Designing a minibinder against an Hpt domain

The target is an Hpt domain-containing protein from Enterobacteriaceae, possibly just one domain of it. The binding site lies almost entirely on helices.

Target sequence: GTPEEGGKAKALLDIPMLEQCIGLVGPKVSTNGLAVFEKMMPGYLSVLDSNLTARDKKGVVEEGHKSKGAAGSVGLRHLQELGQQRQSPDLPAWEDNVAVWTEEMKKEWQHESAVLIGLLPNVEPILARFDGGV

Starting 82-residue binder: DGGDVIEIVEMSNDDYSVEIVVRRDGDVLNVRVRIVSNADPDDEEKAFSHKATFYGQGDVDAAVELLSQMLNVSVKRIFIDN

Here is the predicted structure of the unmutated complex.
């Protein structure tokens, strides 16, 4: 088993969603999904960064939806949560933190994608691999 | 309340059928994704169902683009006027 790894993976990854999706389509198709995610993210983040530099609040929120939607579609929970925080520009914390949340996503997305890619050859069963950490 | 359906996305190839139903509930979009294997009709346990809360069309557009390329499926998007 992998008892202690389960806590870390659950923080980064949507394990129930991933187990079901990978069980249906297999690790090969799932790896292709992450390759597509990796092709999409640089463009989304580049436009987002331009909107932040221009102080275009509406553009930041709109472009933030794209990176969040892509991350959620491949089960990258932590990245999805970072995108969620950027979607509420009316909250007091948004003005102080939108750049920080965006910078964190820019710093972490490749690493977190690679963590999931590395697990795919040994995905079966992903949930059993990580349940031991609870 | 799950809100009014504003979009249905159908995707398919020989191996998979995908349905995404998008409902608008005020400021949020409630989205259901369902994927089934066309090659294994006896194994309903392999069907994938996922619910997500999105906040804009960009969320939906990114998910559709990613899933269509991941599964190599044809996409039909049906937008519903209220």
């Amino acid at each position: 088993g992998t008892p202690e790894e389960g806590g870390k993976a659950k923080a980064l990854l949507d394990i129930p969603m991933l187990e079901q999706c990978i069980g249906l389509v297999g690790p090969k198709v799932s790896t292709n999904g992450l390759a597509v995610f990796e092709k999409m993210m640089p463009g989304y983040l580049s436009v987002l960064d331009s909107n932040l530099t221009a102080r275009d609040k509406k553009g930041v929120v709109e472009e933030g939806h794209k990176s969040k939607g892509a991350a959620g579609s491949v089960g990258l929970r932590h990245l999805q949560e970072l995108g969620q925080q950027r979607q509420s520009p009316d909250l007091p914390a948004w003005e102080d933190n939108v750049a920080v949340w965006t910078e964190e996503m820019k710093k972490e997305w490749q690493h977190e994608s690679a963590v999931l890619i590395g697990l795919l050859p040994n995905v079966e069963p992903i949930l059993a691999r990580f349940d031991g950490g609870v | 309340d799950g809100g009014d359906v504003i979009e249905i996305v159908e995707m398919s190839n020989d191996d998979y059928s995908v349905e995404i139903v998008v409902r608008r509930d005020g400021d949020v979009l409630n989205v259901r994704v369902r994927i089934v294997s066309n090659a294994d009709p006896d194994d309903e346990e392999k069907a994938f169902s996922h619910k997500a809360t999105f906040y804009g069309q960009g969320d939906v557009d990114a998910a559709v683009e990613l899933l269509s390329q991941m599964l190599n499926v044809s996409v039909k998007r049906i937008f519903i006027d209220n």

All structures here are computed, and so is every verdict on whether binding rises, falls or holds. Each variant is built from the best design so far, the incumbent, and compared with it. Edited positions always belong to the binder.

1. The first variant makes Y to H at position 16 and F to W at position 48. These strand residues rest on target V25 and on target M17, Q20 and C21, respectively. Is this a predicted gain or loss for binding? Seemingly a large loss. No reliable bound arrangement emerges. A more polar ring or a bulkier one may suit this largely nonpolar patch poorly, but the two effects cannot be separated.

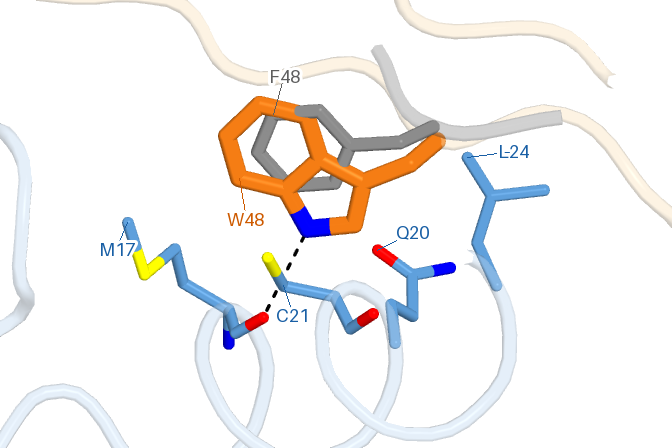
F to W at position 48 beside target M17, Q20, C21 and L24, with the old side chain gray, the new one orange and target residues blue. Dashes in these pictures mark polar contacts in a single prediction; some don't hold up in repeat predictions, and the text doesn't count them.

2. Strand residue F54 grazes target K68, while helix residue A62 nestles against target Y44, K66 and A70. Would F to W at position 54 with A to Y at position 62 tighten or loosen the modelled grip? Loosen it, greatly. The complex cannot be placed with confidence. Tyrosine plausibly overfills the alanine's space, though the tryptophan may contribute.

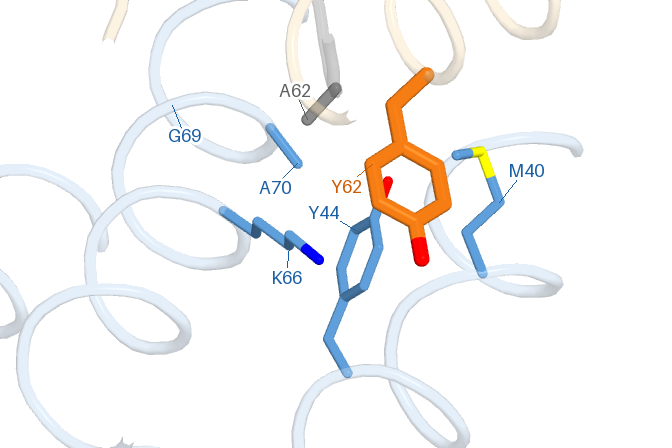
A to Y at position 62, with target M40, Y44, K66, G69 and A70.

3. Helix residue L67 has no lasting contact with the target. Tighter or looser predicted binding after L to Y at position 67? Tighter, and this variant becomes the incumbent. Y67 lies against target S73 and hydrogen bonds to its backbone, while binder E65 gains a hydrogen bond to target Y44. The longer, hydroxyl-tipped side chain probably reaches a surface that leucine cannot.

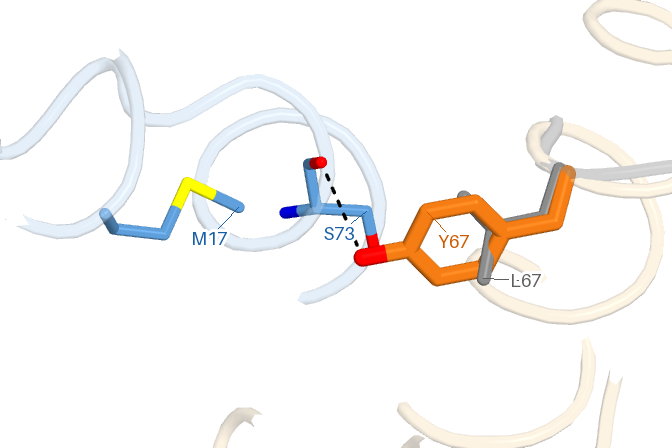
L to Y at position 67, with target M17 and S73.

4. On the binder's helix, E65 touches target M40 and hydrogen bonds to target Y44. Would E to V at position 65 strengthen the computed grip? No, it stays roughly where it was, and the incumbent stands. Valine keeps the M40 contact without the hydrogen bond, suggesting that this bond adds little.

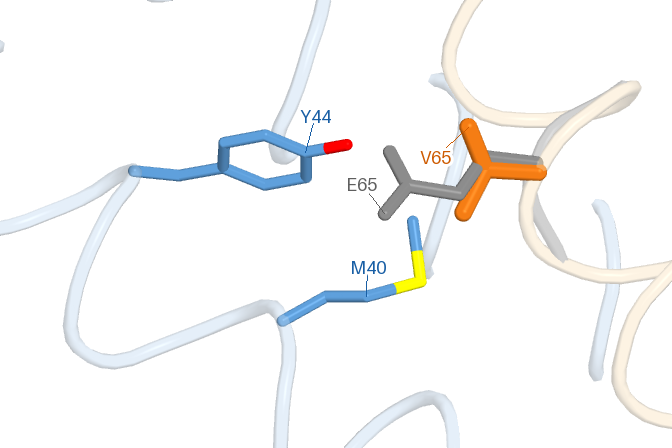
E to V at position 65, with target M40 and Y44.

5. Binder A62 sits against target Y44, K66, G69 and A70, and E65 still meets target M40 and Y44. What would you expect from A to N at position 62 with E to L at position 65? Expect much weaker binding. N62 hydrogen bonds to Y44 but leaves its other neighbors, and L65 only brushes M40. Binder D59 also loses its salt bridge to target K68. Since position 65 tolerates valine, crowding at 62 is the likelier cause, though unproven.

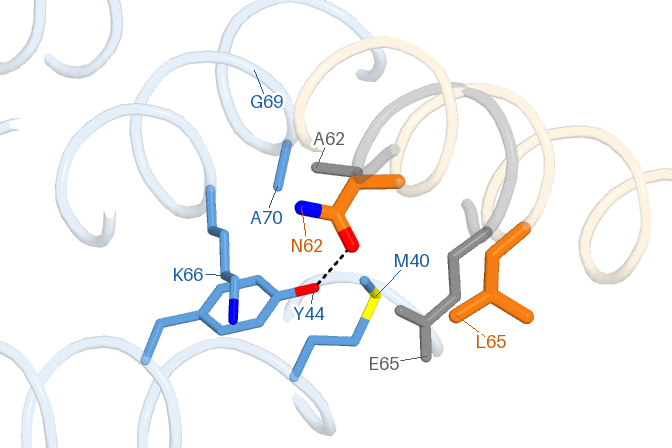
A to N at position 62 and E to L at position 65, with target M40, Y44, K66, G69 and A70.

6. The binder's F48 covers target M17, Q20 and C21. Is F to H at position 48 bad news for predicted binding? Yes, it suffers. Histidine keeps those neighbors and adds a hydrogen bond to Q20, but binder H50 loses touch with M17. Nonpolar coverage seems to be worth more here than an extra polar bond.

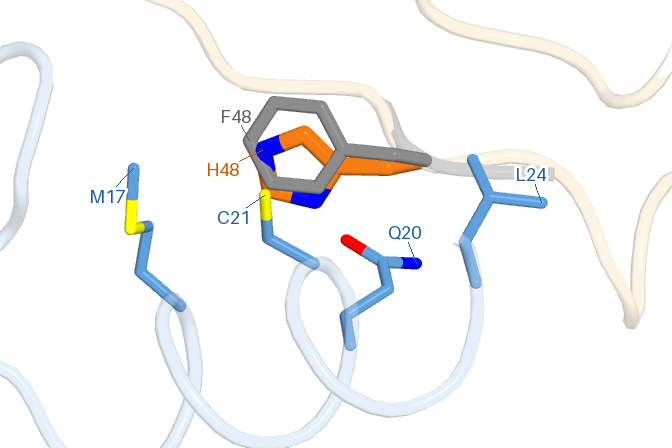
F to H at position 48, with target M17, Q20, C21 and L24.

7. Helix residue M70 lies against target V29 and G33, with a backbone hydrogen bond to target N32. In your view, is M to I at position 70 a computed gain or loss? Seemingly a heavy loss. No dependable docking remains. Both residues are hydrophobic, so shape probably matters: slender methionine can fit beside a glycine where branched isoleucine may not.

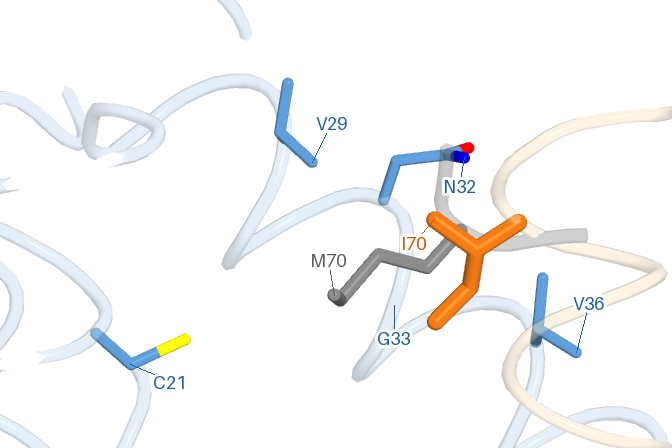
M to I at position 70, with target C21, V29, N32, G33 and V36.

8. Binder F48 contacts target M17, Q20 and C21, and binder Y67 bonds to target S73. Would F to T at position 48 with Y to N at position 67 tighten or loosen the predicted hold? Loosen it, by a lot. T48 touches Q20, C21 and L24 but misses M17, and N67 scarcely reaches S73. New contacts elsewhere do not compensate. Both shorter side chains probably cover too little surface.

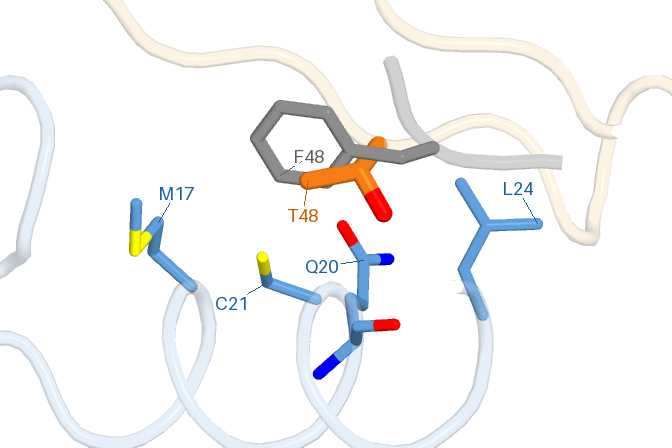
F to T at position 48, with target M17, Q20, C21 and L24.

9. Strand residue I35 leans on target L24, and helix residue L66 sits among target F37, M40, A70, S73 and V74. Tighter or looser modelled binding after I to Y at position 35 with L to A at position 66? Far looser. The binder finds no convincing placement. Alanine would likely leave a hydrophobic pocket unfilled, although the bulky tyrosine may also interfere.

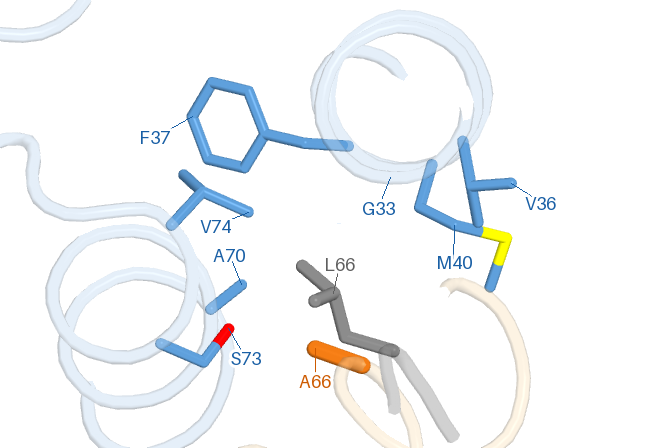
L to A at position 66, with target G33, V36, F37, M40, A70, S73 and V74.

10. In the binder's strands, Y16 rests on target V25 and T53 grazes target K68. Would Y to V at position 16 with T to Y at position 53 strengthen predicted binding? Yes, and both edits pass into the new incumbent. Yet V16 only skims target L24 and V25, and Y53 makes no persistent contact. Backbone hydrogen bonds form from binder F54 and G56 to target K68 and H65, respectively, while those to target Q20 disappear. The binder may settle differently, but the contacts do not clearly explain the gain.

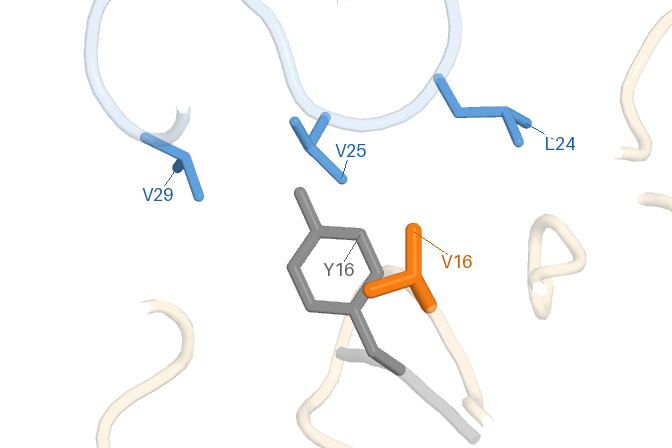
Y to V at position 16, with target L24, V25 and V29.

11. Binder E65 touches target M40. Further along the helix, Q69 rests on target V36, hydrogen bonds to K39 and makes a backbone bond with N32. What would you expect from E to I at position 65 with Q to Y at position 69? Expect far weaker binding. The M40 and V36 contacts survive, but position 69 loses its hydrogen bonds and binder Y67 leaves target S73. As isoleucine resembles the tolerated valine, the ring at 69 is the likelier culprit.

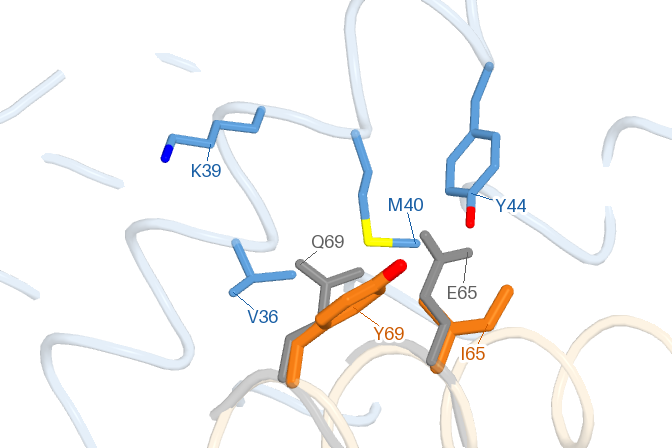
Q to Y at position 69 and E to I at position 65, with target V36, K39, M40 and Y44.

12. Helix residue D59 forms a salt bridge with target K68 and hydrogen bonds to H65 and the G69 backbone. Binder M70 meets target V29, N32 and G33. Is D to P at position 59 with M to Q at position 70 bad news for computed binding? Yes, very. No trustworthy complex results. Proline removes the charge and glutamine puts a polar group on a nonpolar spot, so either could be responsible.

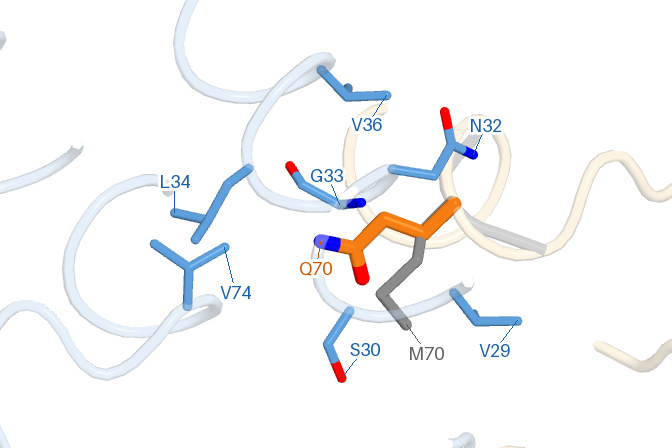
M to Q at position 70, with the variant laid onto the earlier design's pose beside target V29, S30, N32, G33, L34, V36 and V74.

13. Loop residue K46 just brushes target L24, and binder Y67 bonds to target S73. Is K to E at position 46 with Y to M at position 67 a predicted gain or loss? Seemingly a large loss. The binder's placement becomes uncertain. Methionine cannot make the hydroxyl's bond, but the starting leucine cannot either, so the charge reversal may also matter.

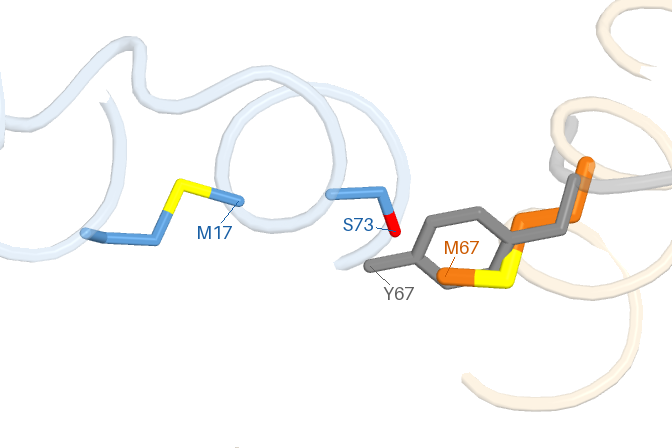
Y to M at position 67, with target M17 and S73.

14. Binder F54 meets target K68 through a backbone hydrogen bond. Would F to Y at position 54 tighten or loosen the modelled grip? Neither, likely, so the incumbent stays. The bond persists, and the added hydroxyl apparently finds no partner on the target.

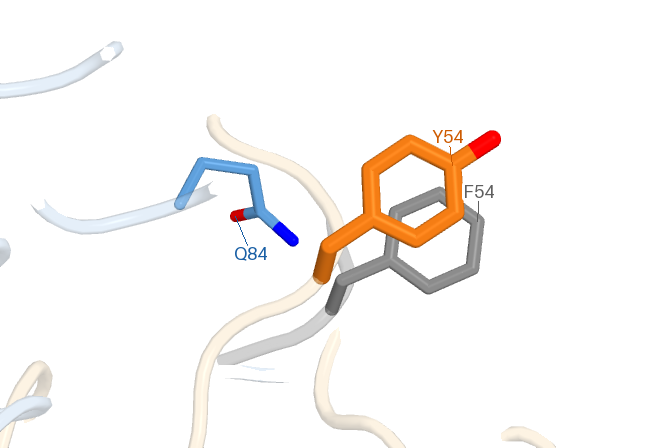
F to Y at position 54, with target Q84.

15. On the binder's helix, G58 lightly touches target H65 and K66, while Q69 engages target N32, V36 and K39. Tighter or looser predicted binding after G to Y at position 58 with Q to W at position 69? Much looser. No credible bound position is found. Either large ring could hold the helix away from the target.

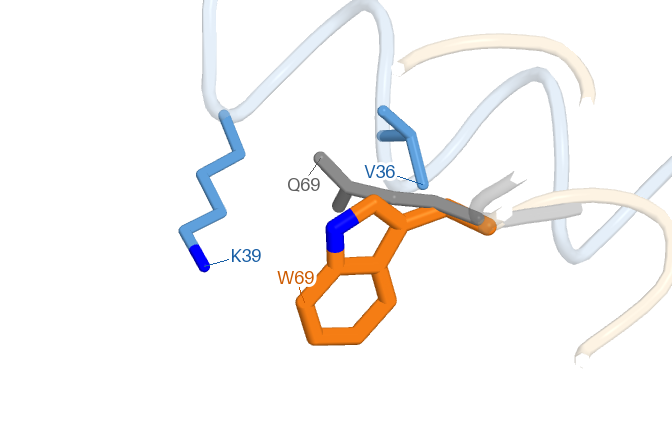
Q to W at position 69, with target V36 and K39.

16. Binder D59 ties together target H65, K68 and G69. Would D to T at position 59, on its own, strengthen the computed grip? No, it weakens it sharply. T59 merely grazes target K66, the salt bridge is gone, and binder F54 and G56 lose their backbone bonds. An acidic group near K68 appears to anchor this end of the helix.

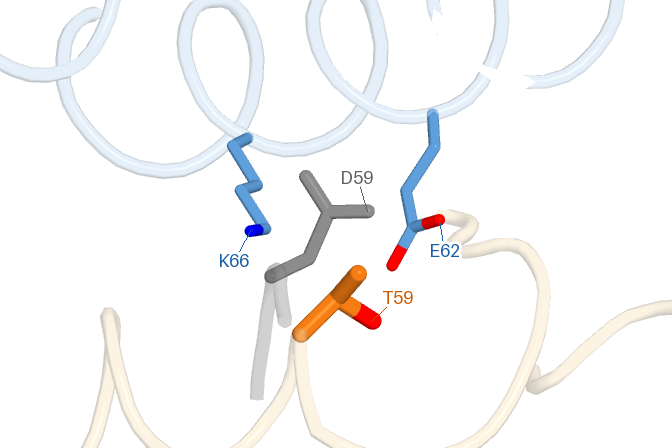
D to T at position 59, with the old binder laid onto the new pose beside target E62 and K66.

17. Binder V16 skims target L24 and V25, and D59 holds its bonds to target H65, K68 and G69. What would you expect from V to W at position 16 with D to E at position 59? Expect stronger binding, and both edits are carried forward. W16 presses against L24 and V25, while E59 keeps the salt bridge but drops aspartate's other hydrogen bonds. Binder S49 and H50 regain target Q20 and M17, and Y53 replaces F54 in the backbone bond to K68. Fuller hydrophobic coverage with the charge preserved is a plausible explanation, though neither edit is tested alone.

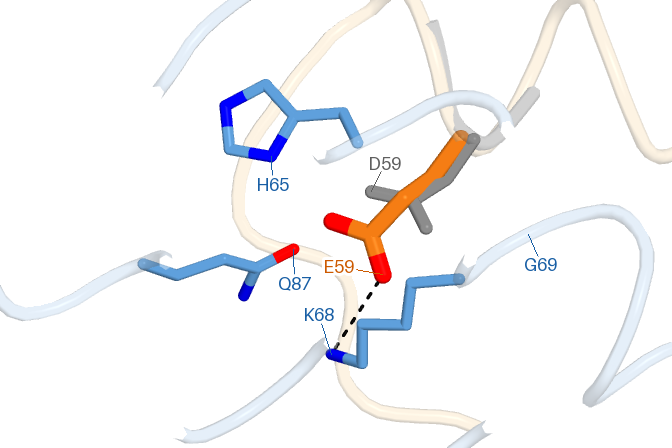
D to E at position 59, with target H65, K68, G69 and Q87.

18. Binder I35 leans on target L24, and Y67 bonds to target S73. Is I to M at position 35 with Y to R at position 67 bad news for predicted binding? No, it is neutral news, and the incumbent remains. M35 reaches both L24 and V25, while R67 hardly touches S73 and binder Y53 loses its backbone bond. Gains and losses may cancel.

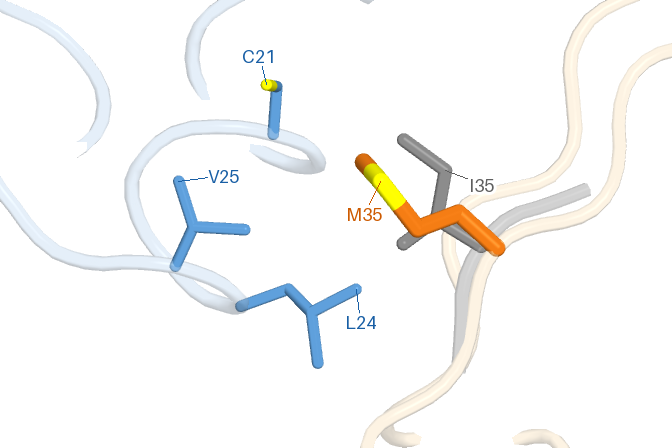
I to M at position 35, with target C21, L24 and V25.

The best design is variant 17, with a confidently modelled interface and far better predicted binding than the start. It carries Y to W at position 16, T to Y at position 53, D to E at position 59 and L to Y at position 67.

Final sequence: DGGDVIEIVEMSNDDWSVEIVVRRDGDVLNVRVRIVSNADPDDEEKAFSHKAYFYGQGEVDAAVELYSQMLNVSVKRIFIDN

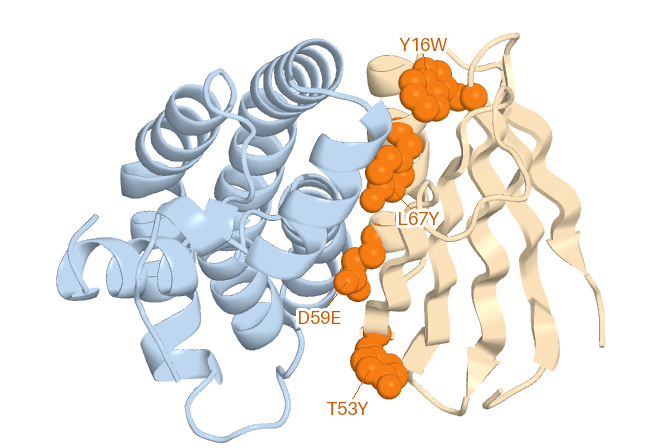
The final complex, with the target pale blue, the binder pale orange and side chains that differ from the start as orange spheres.

The predictions favor a binder that lays one helix along the target and covers the neighboring nonpolar patch with its strands. On the helix, they favor an acid at 59 for target K68, slender methionine at 70 beside target G33, and tyrosine at 67 for target S73, although arginine passes there when paired with methionine at 35. Paired edits also point, less firmly, to small alanine at 62, pocket-filling leucine at 66 and glutamine at 69. On the strands, they favor phenylalanine at 48 over target M17 and C21, with tryptophan at 16 on target L24 and V25 in the best combination. Position 54 accepts tyrosine and position 65 accepts valine.

The predictions argue against removing the charge at 59, branching at 70 and polar replacements at 48, and probably against added bulk at 58, 62 or 69. A new hydrogen bond is not enough when close packing is lost to make it.